# Minibinder recognition of a Clostridium transporter

The target is a transporter from an unclassified Clostridium, possibly a single domain of it.

Target sequence: MSYIPMIPVIPPVFMPRQRQLTPPGPPPDQISEAEMQSQLAKSSGIKSVNQKSIRPCLFRFVYIWPKRGKGFWSWLTYVGKKSVSGYRWYRRRWVYFGMDLKEIKSFICK

Starting binder: DEVERRAEEFLELVRRVGRELFSFSLPSRSISPAQVVGFLVVQGFSEDRAEAAYERRRPEFRRVYRALQ

Folding the sequences together gives this model.
Amino acid sequence: MSYIPMIPVIPPVFMPRQRQLTPPGPPPDQISEAEMQSQLAKSSGIKSVNQKSIRPCLFRFVYIWPKRGKGFWSWLTYVGKKSVSGYRWYRRRWVYFGMDLKEIKSFICK
Amino acid sequence: DEVERRAEEFLELVRRVGRELFSFSLPSRSISPAQVVGFLVVQGFSEDRAEAAYERRRPEFRRVYRALQ
Repeated sequence: MSYIPMIPVIPPVFMPRQRQLTPPGPPPDQISEAEMQSQLAKSSGIKSVNQKSIRPCLFRFVYIWPKRGKGFWSWLTYVGKKSVSGYRWYRRRWVYFGMDLKEIKSFICK
Repeated sequence: DEVERRAEEFLELVRRVGRELFSFSLPSRSISPAQVVGFLVVQGFSEDRAEAAYERRRPEFRRVYRALQ
């Protein structure tokens, strides 16, 4: 079994597979106002994001709008029943994080 | 056991750099089960084994969190 046990402060070791465990680089460009409004409108009336809706976003750049606070770029490596984990972009670096699905207002996969 | 060894490695990593690691976890400022279970699952362990390894070390993760305050 190969693994990449790296946290952002330690150089990553990549597995030779389809998916990349650590983000390939900095996040994509800023989400446009139009794209943001369109996505937030689509998620109106949804009480919470579920596992099935966000699981296809594994190992991709995902912009997350939390119910409280500012939106942020992330790179999800695990989607559980109640929560997700992976990396979030903060102050120009990727930091390991976890978050409950119920705290996600909306998201866009790139 | 490999899953147990990896769980111990993650716990030690948290002891060294946990303040940086957990200052950004939402909504809690504690070690999320998803962070530990996710670390183990991406290494190929089953979710059930990963969850068990986390639960056996839950008090340790809680102690580390208190030390980071």

All structures and binding outcomes here are computational predictions, and none has been measured.

## L13W and V37F

The binder carrying L13W and V37F is predicted to bind worse than the starting design. L13 has no stable target contact, while V37, in the second helix, rests against target Y78. Either aromatic replacement might crowd its surroundings, but the mutant cannot be placed reliably enough to tell.

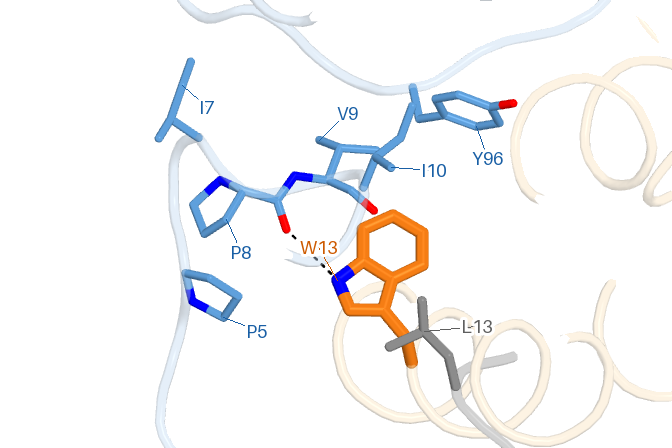
L13W is shown near target I7, V9 and Y96, with the old side chain gray, the new one orange and target residues blue. In every panel, a dashed line is a polar contact in that particular model; the discussion ignores those that don't recur across predictions.

## P27F and A34V

P27F with A34V also has a negative predicted effect. Originally, the binder's loop residue P27 touches target E103, and A34 nestles against target Y78 and S83 while its backbone hydrogen-bonds to S85. Both replacements add bulk at contact points, a possible cause, though the mutant's position is uncertain.

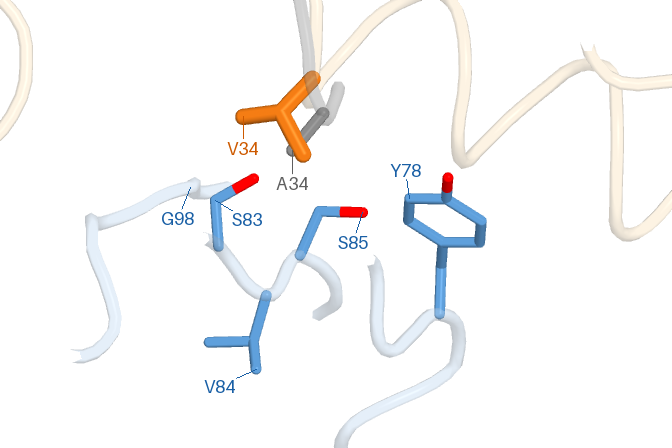
A34V is shown with target Y78, S83 and S85.

## L21K and Q43M

With L21K and Q43M, predicted binding is far better, and this mutant becomes the current lead. In the binder's loop, K21 keeps leucine's contact with target I7 and adds a backbone-to-backbone hydrogen bond with target Y96. M43 reaches target F14, where glutamine had no steady partner.

The binder shifts, bringing L13 and F22 against target V9 and moving A34 from target Y78, S83 and S85 to G98. The new pairing with the target's strand plausibly helps, but neither replacement can be credited alone.

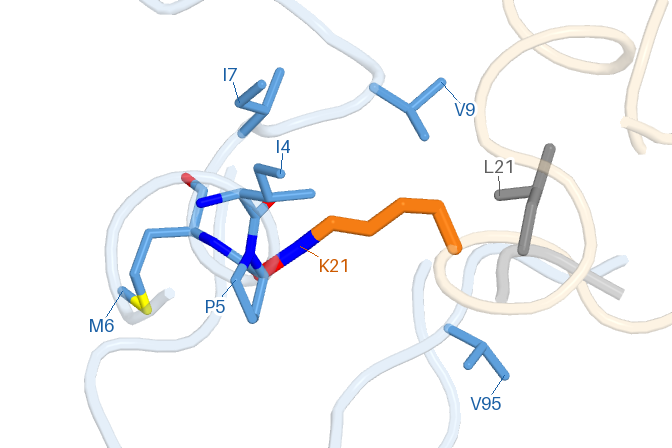
L21K is shown near target I7, V9 and V95, with the old binder superimposed on the new pose.

## S23D and P33Y

S23D with P33Y is predicted to bind better and takes over as the current lead. Like serine, binder D23 pairs its backbone with target Y96 and touches F97, but its carboxylate adds a salt bridge to target R88. Y33 lays its ring against target K82 and S83, where proline had no lasting contact.

The pose shifts again: binder S25 hydrogen-bonds to target R88, and binder L26 meets target F72 and F97. Charge pairing and added nonpolar contact may both contribute.

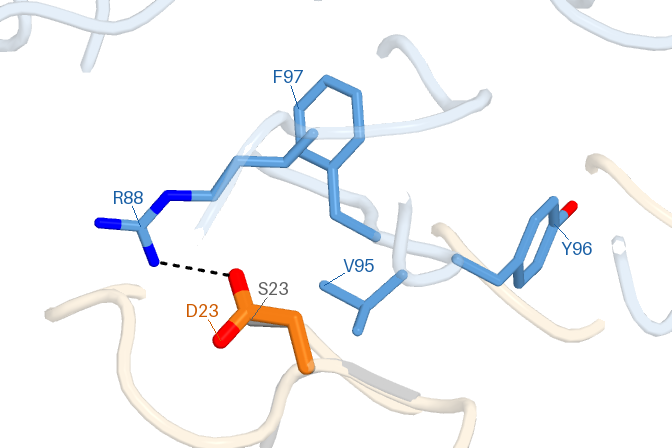
S23D is shown with target R88, Y96 and F97.

## V3I, R19P and Y54F

Together, V3I, R19P and Y54F leave predicted binding about the same, so they are not kept. Binder positions 3 and 54 stay clear of the target, and position 19 only grazes target R93 as either residue. A new hydrogen bond from binder S28 to target E103 brings no evident benefit.

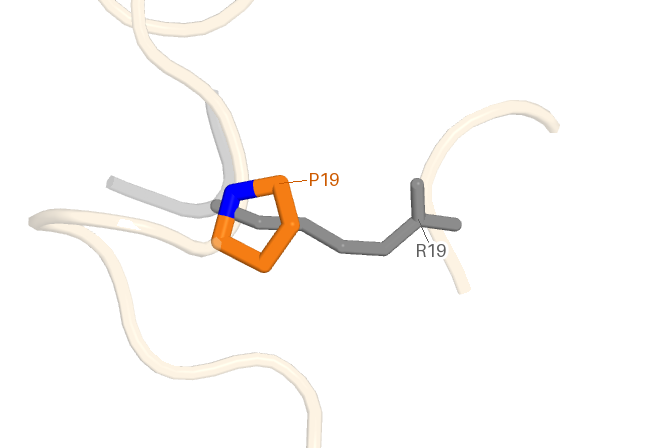
R19P is shown, with no target residue near enough to draw.

## L13V, R16F and A34N

The predicted effect of L13V, R16F and A34N is neutral. Shortening binder L13 removes its contact with target P5, and position 16 remains unengaged. N34 retains alanine's contacts with target G98 and M99, reaches S83 and hydrogen-bonds to D100. However, binder S30 loses its bond to target D100, and binder Y33 leaves target K82 and S83, so gains and losses may cancel.

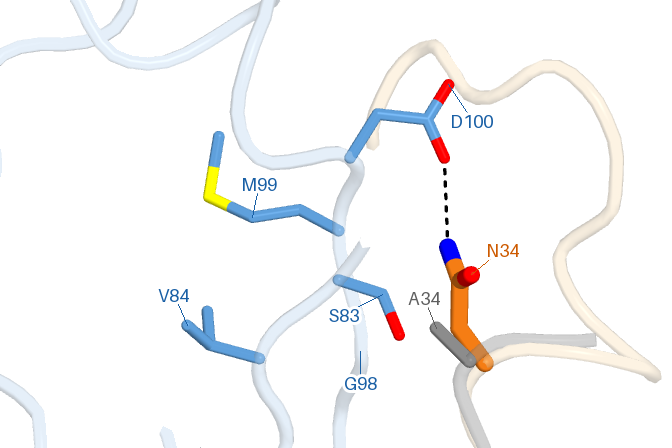
A34N is shown with target S83, G98, M99 and D100.

## V3I and R6K

V3I paired with R6K is predicted to bind much like the current lead. Both are conservative replacements in the binder's first helix, and they remove only a marginal contact between R6 and target Y3.

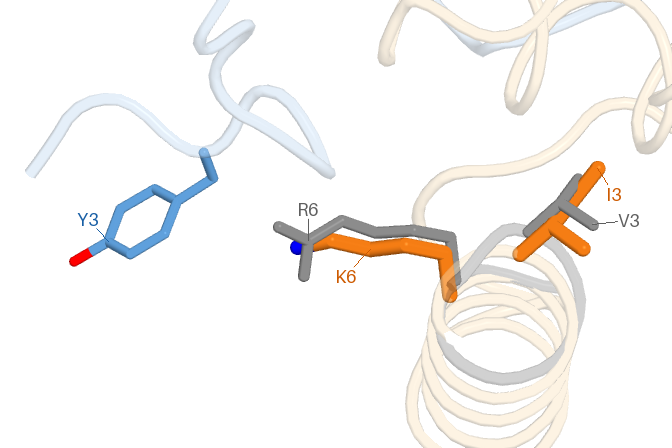
R6K and V3I are shown with target Y3.

## K21I and G44V

Predicted binding is far worse with K21I and G44V. In the current lead, K21 pairs with the backbone of target Y96, whereas binder G44 sits in a loop without a steady target contact. Valine may disfavor a turn that glycine allows, but no dependable model of the complex emerges to separate the replacements.

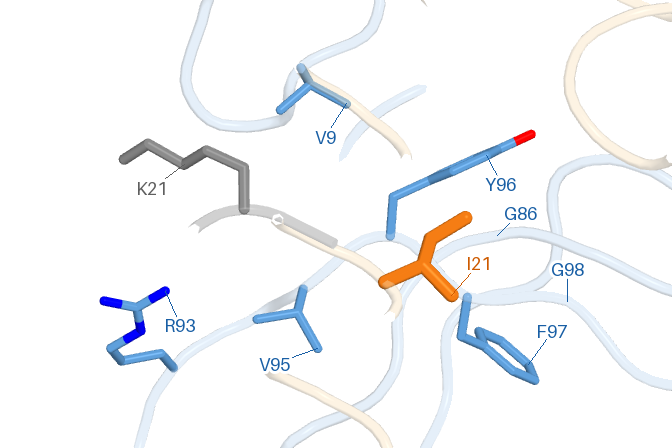
K21I is shown near target V95, Y96 and F97, with the mutant superimposed on the earlier design's pose.

## K21S and E51D

K21S and E51D make no appreciable difference to predicted binding. Binder S21 preserves the backbone bond with target Y96, suggesting that lysine's charge is dispensable. In the third helix, the shorter D51 gives up glutamate's salt bridge and only brushes target K82, apparently at little cost.

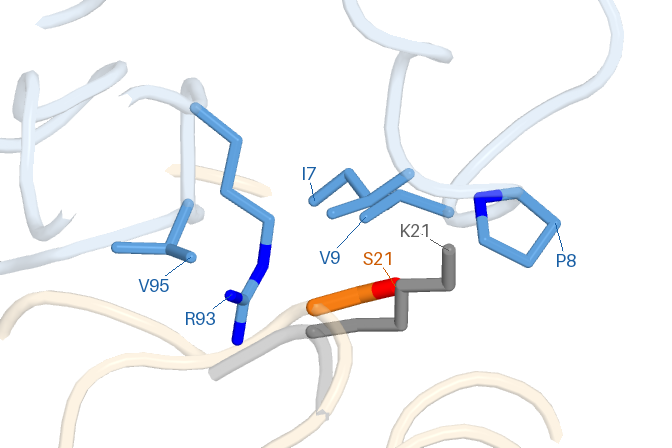
K21S is shown with target I7, V9 and V95.

## R16E, D23E and G38R

The combination of R16E, D23E and G38R is predicted to bind far worse. Binder R16 has no regular partner, but D23 bridges to target R88, and G38 lies just within reach of target Y78, S85 and Y96. Glutamate may be too long for that bridge, or arginine too large for glycine's space. The mutant's placement is too uncertain to decide.

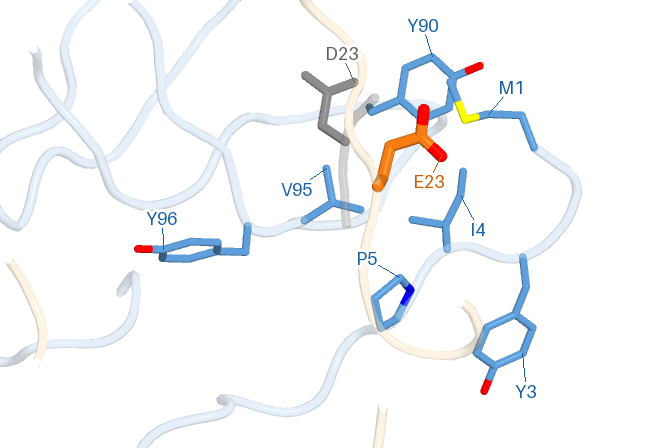
D23E is shown with target Y90, V95 and Y96.

## K21I, Q35T and G44Q

K21I, Q35T and G44Q have a negative predicted effect. Binder I21 keeps the backbone bond with target Y96 and adds contact with I7 and V9, so isoleucine can fit here. T35 still touches target Y96 but loses glutamine's backbone hydrogen bond to it and the contact with F97. Q44 merely skims target P16. Weaker anchoring at position 35 could explain the result, as could losing the loop glycine.

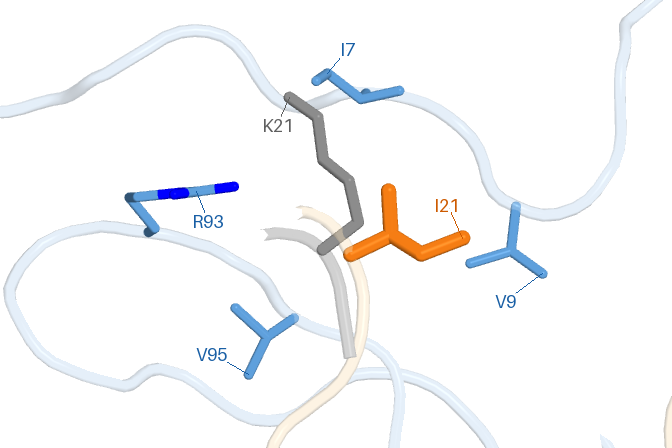
K21I is shown with target I7, V9, R93 and V95.

## D23T and S28V

The mutant with D23T and S28V is predicted to bind far worse. Binder T23 loses the salt bridge to target R88, the backbone pairing with Y96 and the contact with F97. V28 loses serine's contact with target M99. Backbone bonds from binder Q35 and F39 to target Y96 also disappear, suggesting that disturbing the loop loosens the neighboring helix.

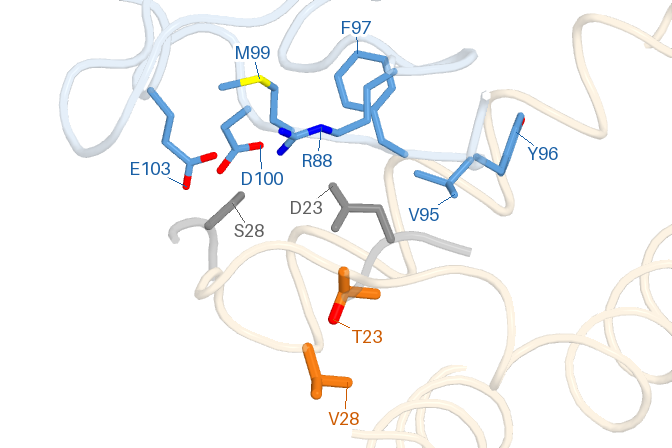
D23T and S28V are shown with target R88, Y96, F97 and M99.

## P27Q and Y33G

Introducing P27Q and Y33G makes predicted binding worse. Binder P27 leans on target R68, which glutamine hardly reaches. G33 has no ring to cover target K82 and S83, and the salt bridge from binder E51 to target K82 also goes. Lost contact and greater backbone flexibility are both plausible costs.

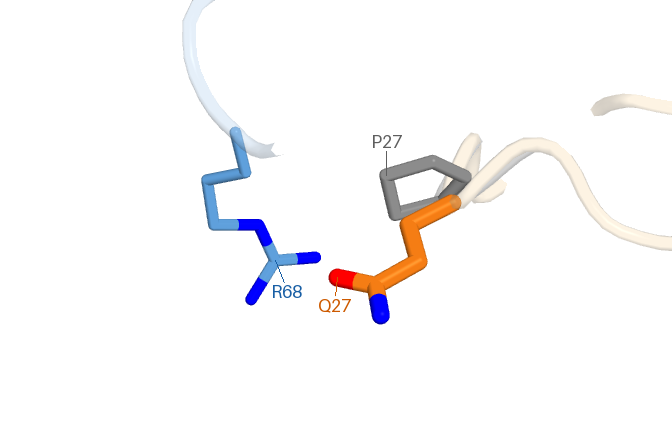
P27Q is shown beside target R68.

## A34V and M43L

For A34V with M43L, predicted binding is essentially unchanged. The pose shifts, with binder V34 meeting target Y78, S83 and V84 instead of G98 and M99. L43 touches target I10, whereas methionine has no steady partner in the current lead. Binder Y33 loses its contacts, so the interface appears to trade one arrangement for a comparable one.

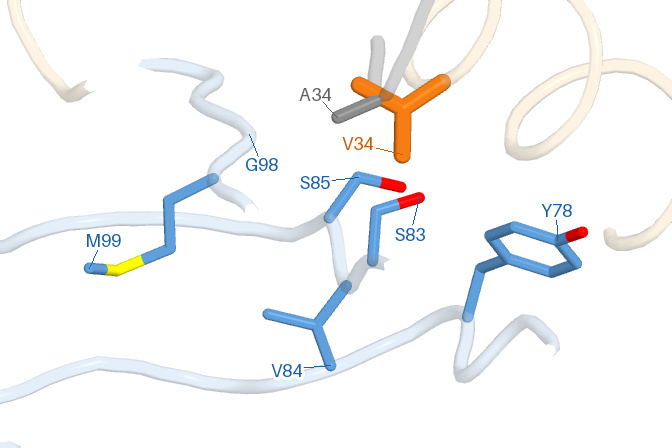
A34V is shown with target Y78, S83, V84 and G98.

## S30D and Q35H

S30D with Q35H is predicted to bind worse. Binder H35 preserves glutamine's contacts with target Y96 and F97 and adds a hydrogen bond to the G98 backbone. D30 loses serine's hydrogen bond to target D100, plausibly because the carboxylates repel. Binder R29 also approaches the like-charged target K102, another possible penalty.

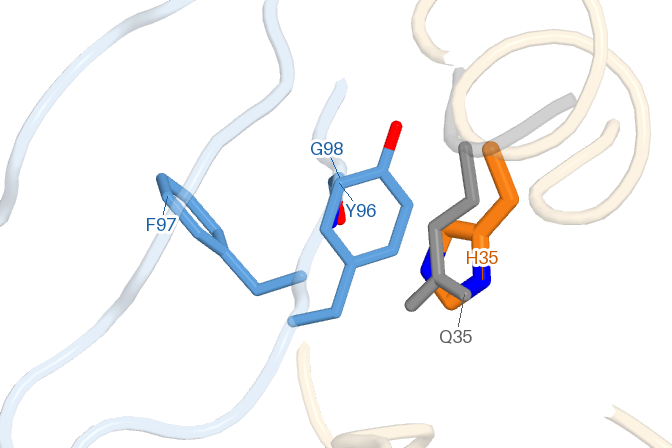
Q35H is shown with target Y96, F97 and G98.

## V17G, R19P and M43Q

V17G, R19P and M43Q have a positive predicted effect, making this mutant the current lead. Binder positions 17 and 43 lack stable target contacts before and after, and P19 grazes target V95 where arginine grazed R93. These contacts do not explain the gain. Glycine and proline might together shape the entry to the binding loop, although R19P was earlier part of a neutral mutant.

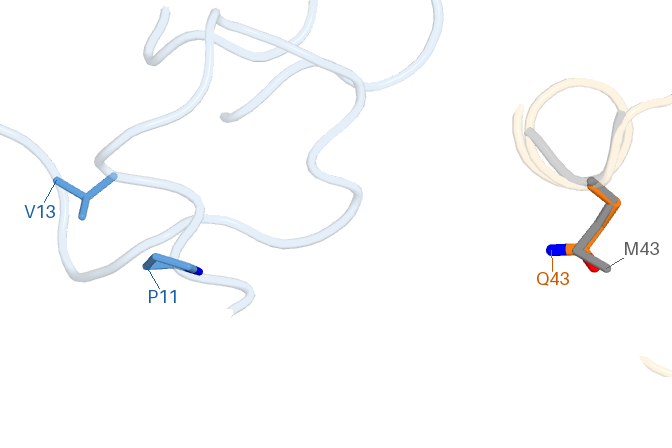
M43Q is shown with target P11 and V13.

## L26E and E51Y

Predicted binding is worse with L26E and E51Y. Binder L26 lies against target F72, R88, F97 and M99, a largely nonpolar patch that the charged E26 abandons. Y51 cannot form a salt bridge to target K82, and binder D48 loses its bridge to target K81. Since losing the K82 bridge was tolerated earlier, L26E is the likelier cause.

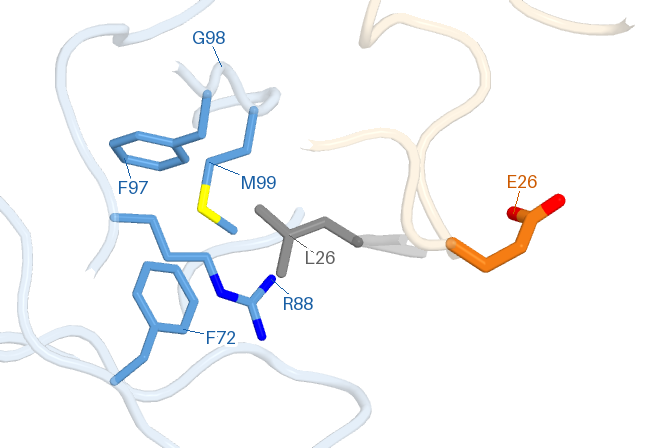
L26E is shown with target F72, R88, F97 and M99.

## D23R and Q35Y

D23R and Q35Y give a mutant predicted to bind far worse. Binder R23 leaves target R88, Y96 and F97 for Y90, as might be expected when a salt bridge is exchanged for like charges. The pose shifts, and binder K21 also loses its backbone pairing with target Y96. Y35 keeps glutamine's contacts and adds target G98, which points toward the charge reversal as the main problem.

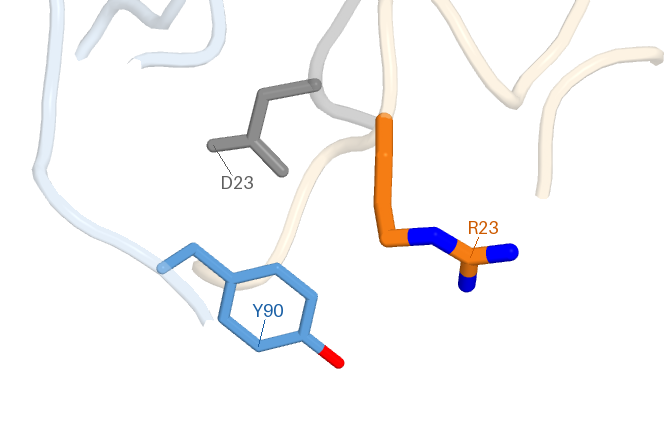
D23R is shown near target Y90, with the old binder superimposed on the new pose.

## S25D, P27D and S28D

The predicted effect of S25D, P27D and S28D is negative. Binder D25 turns serine's hydrogen bond with target R88 into a salt bridge, but D27 loses proline's contact with target R68, and D28 sits near the like-charged target E103. Binder L26 also withdraws from target F72 and F97. Repulsion and lost packing appear to outweigh the new charge pair.

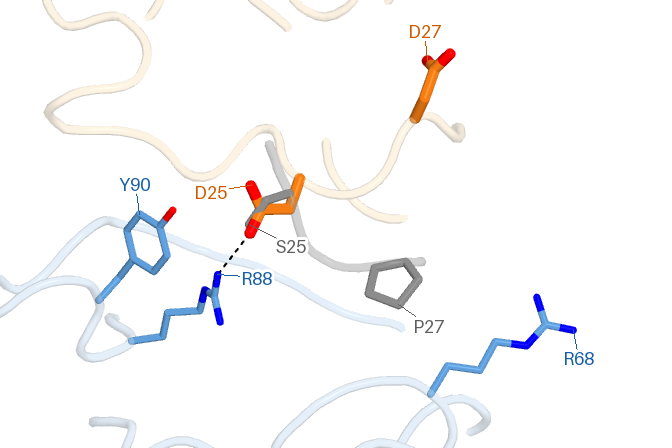
S25D and P27D are shown with target R68, R88 and Y90.

## What the target favors

The best design overall carries V17G, R19P, L21K, S23D and P33Y, with Q43 restored, and is predicted to bind far better than the starting design.

Final binder: DEVERRAEEFLELVRRGGPEKFDFSLPSRSISYAQVVGFLVVQGFSEDRAEAAYERRRPEFRRVYRALQ

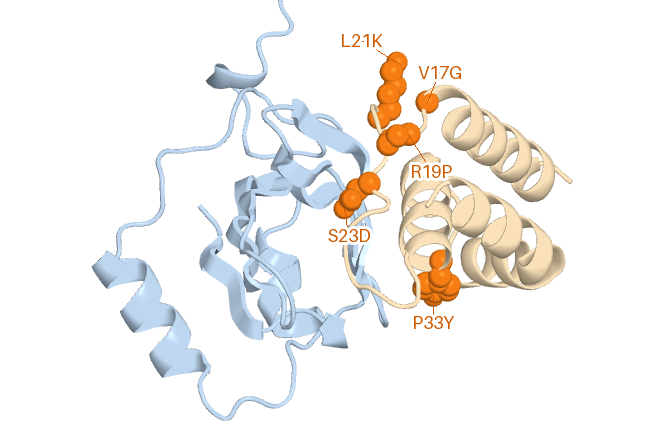
The final complex shows the target in pale blue and the binder in pale orange, with side chains that differ from the start as orange spheres.

The predictions favor a binder loop whose backbone pairs with target Y96 at positions 21 and 23. Position 21 accepts lysine or serine, while position 23 appears to need aspartate facing target R88, supported by S25. Binder L26 supplies a hydrophobic side chain for target F72, F97 and M99, and P27 rests against target R68.

From the binder's second helix, Q35 engages target Y96 and F97, the aromatic Y33 covers K82 and S83, and the nonpolar V37 and V41 meet Y78. Position 34 tolerates alanine, asparagine or valine in this setting. In the third helix, acidic D48 and E51 complement target K81 and K82, though the latter bridge seems optional.

Although these replacements were made only in combinations, the predictions argue against positive charge at binder position 23, a charged residue at 26, and acids at 28 or 30 near target D100 and E103. They also favor keeping glycine at binder positions 38 and 44.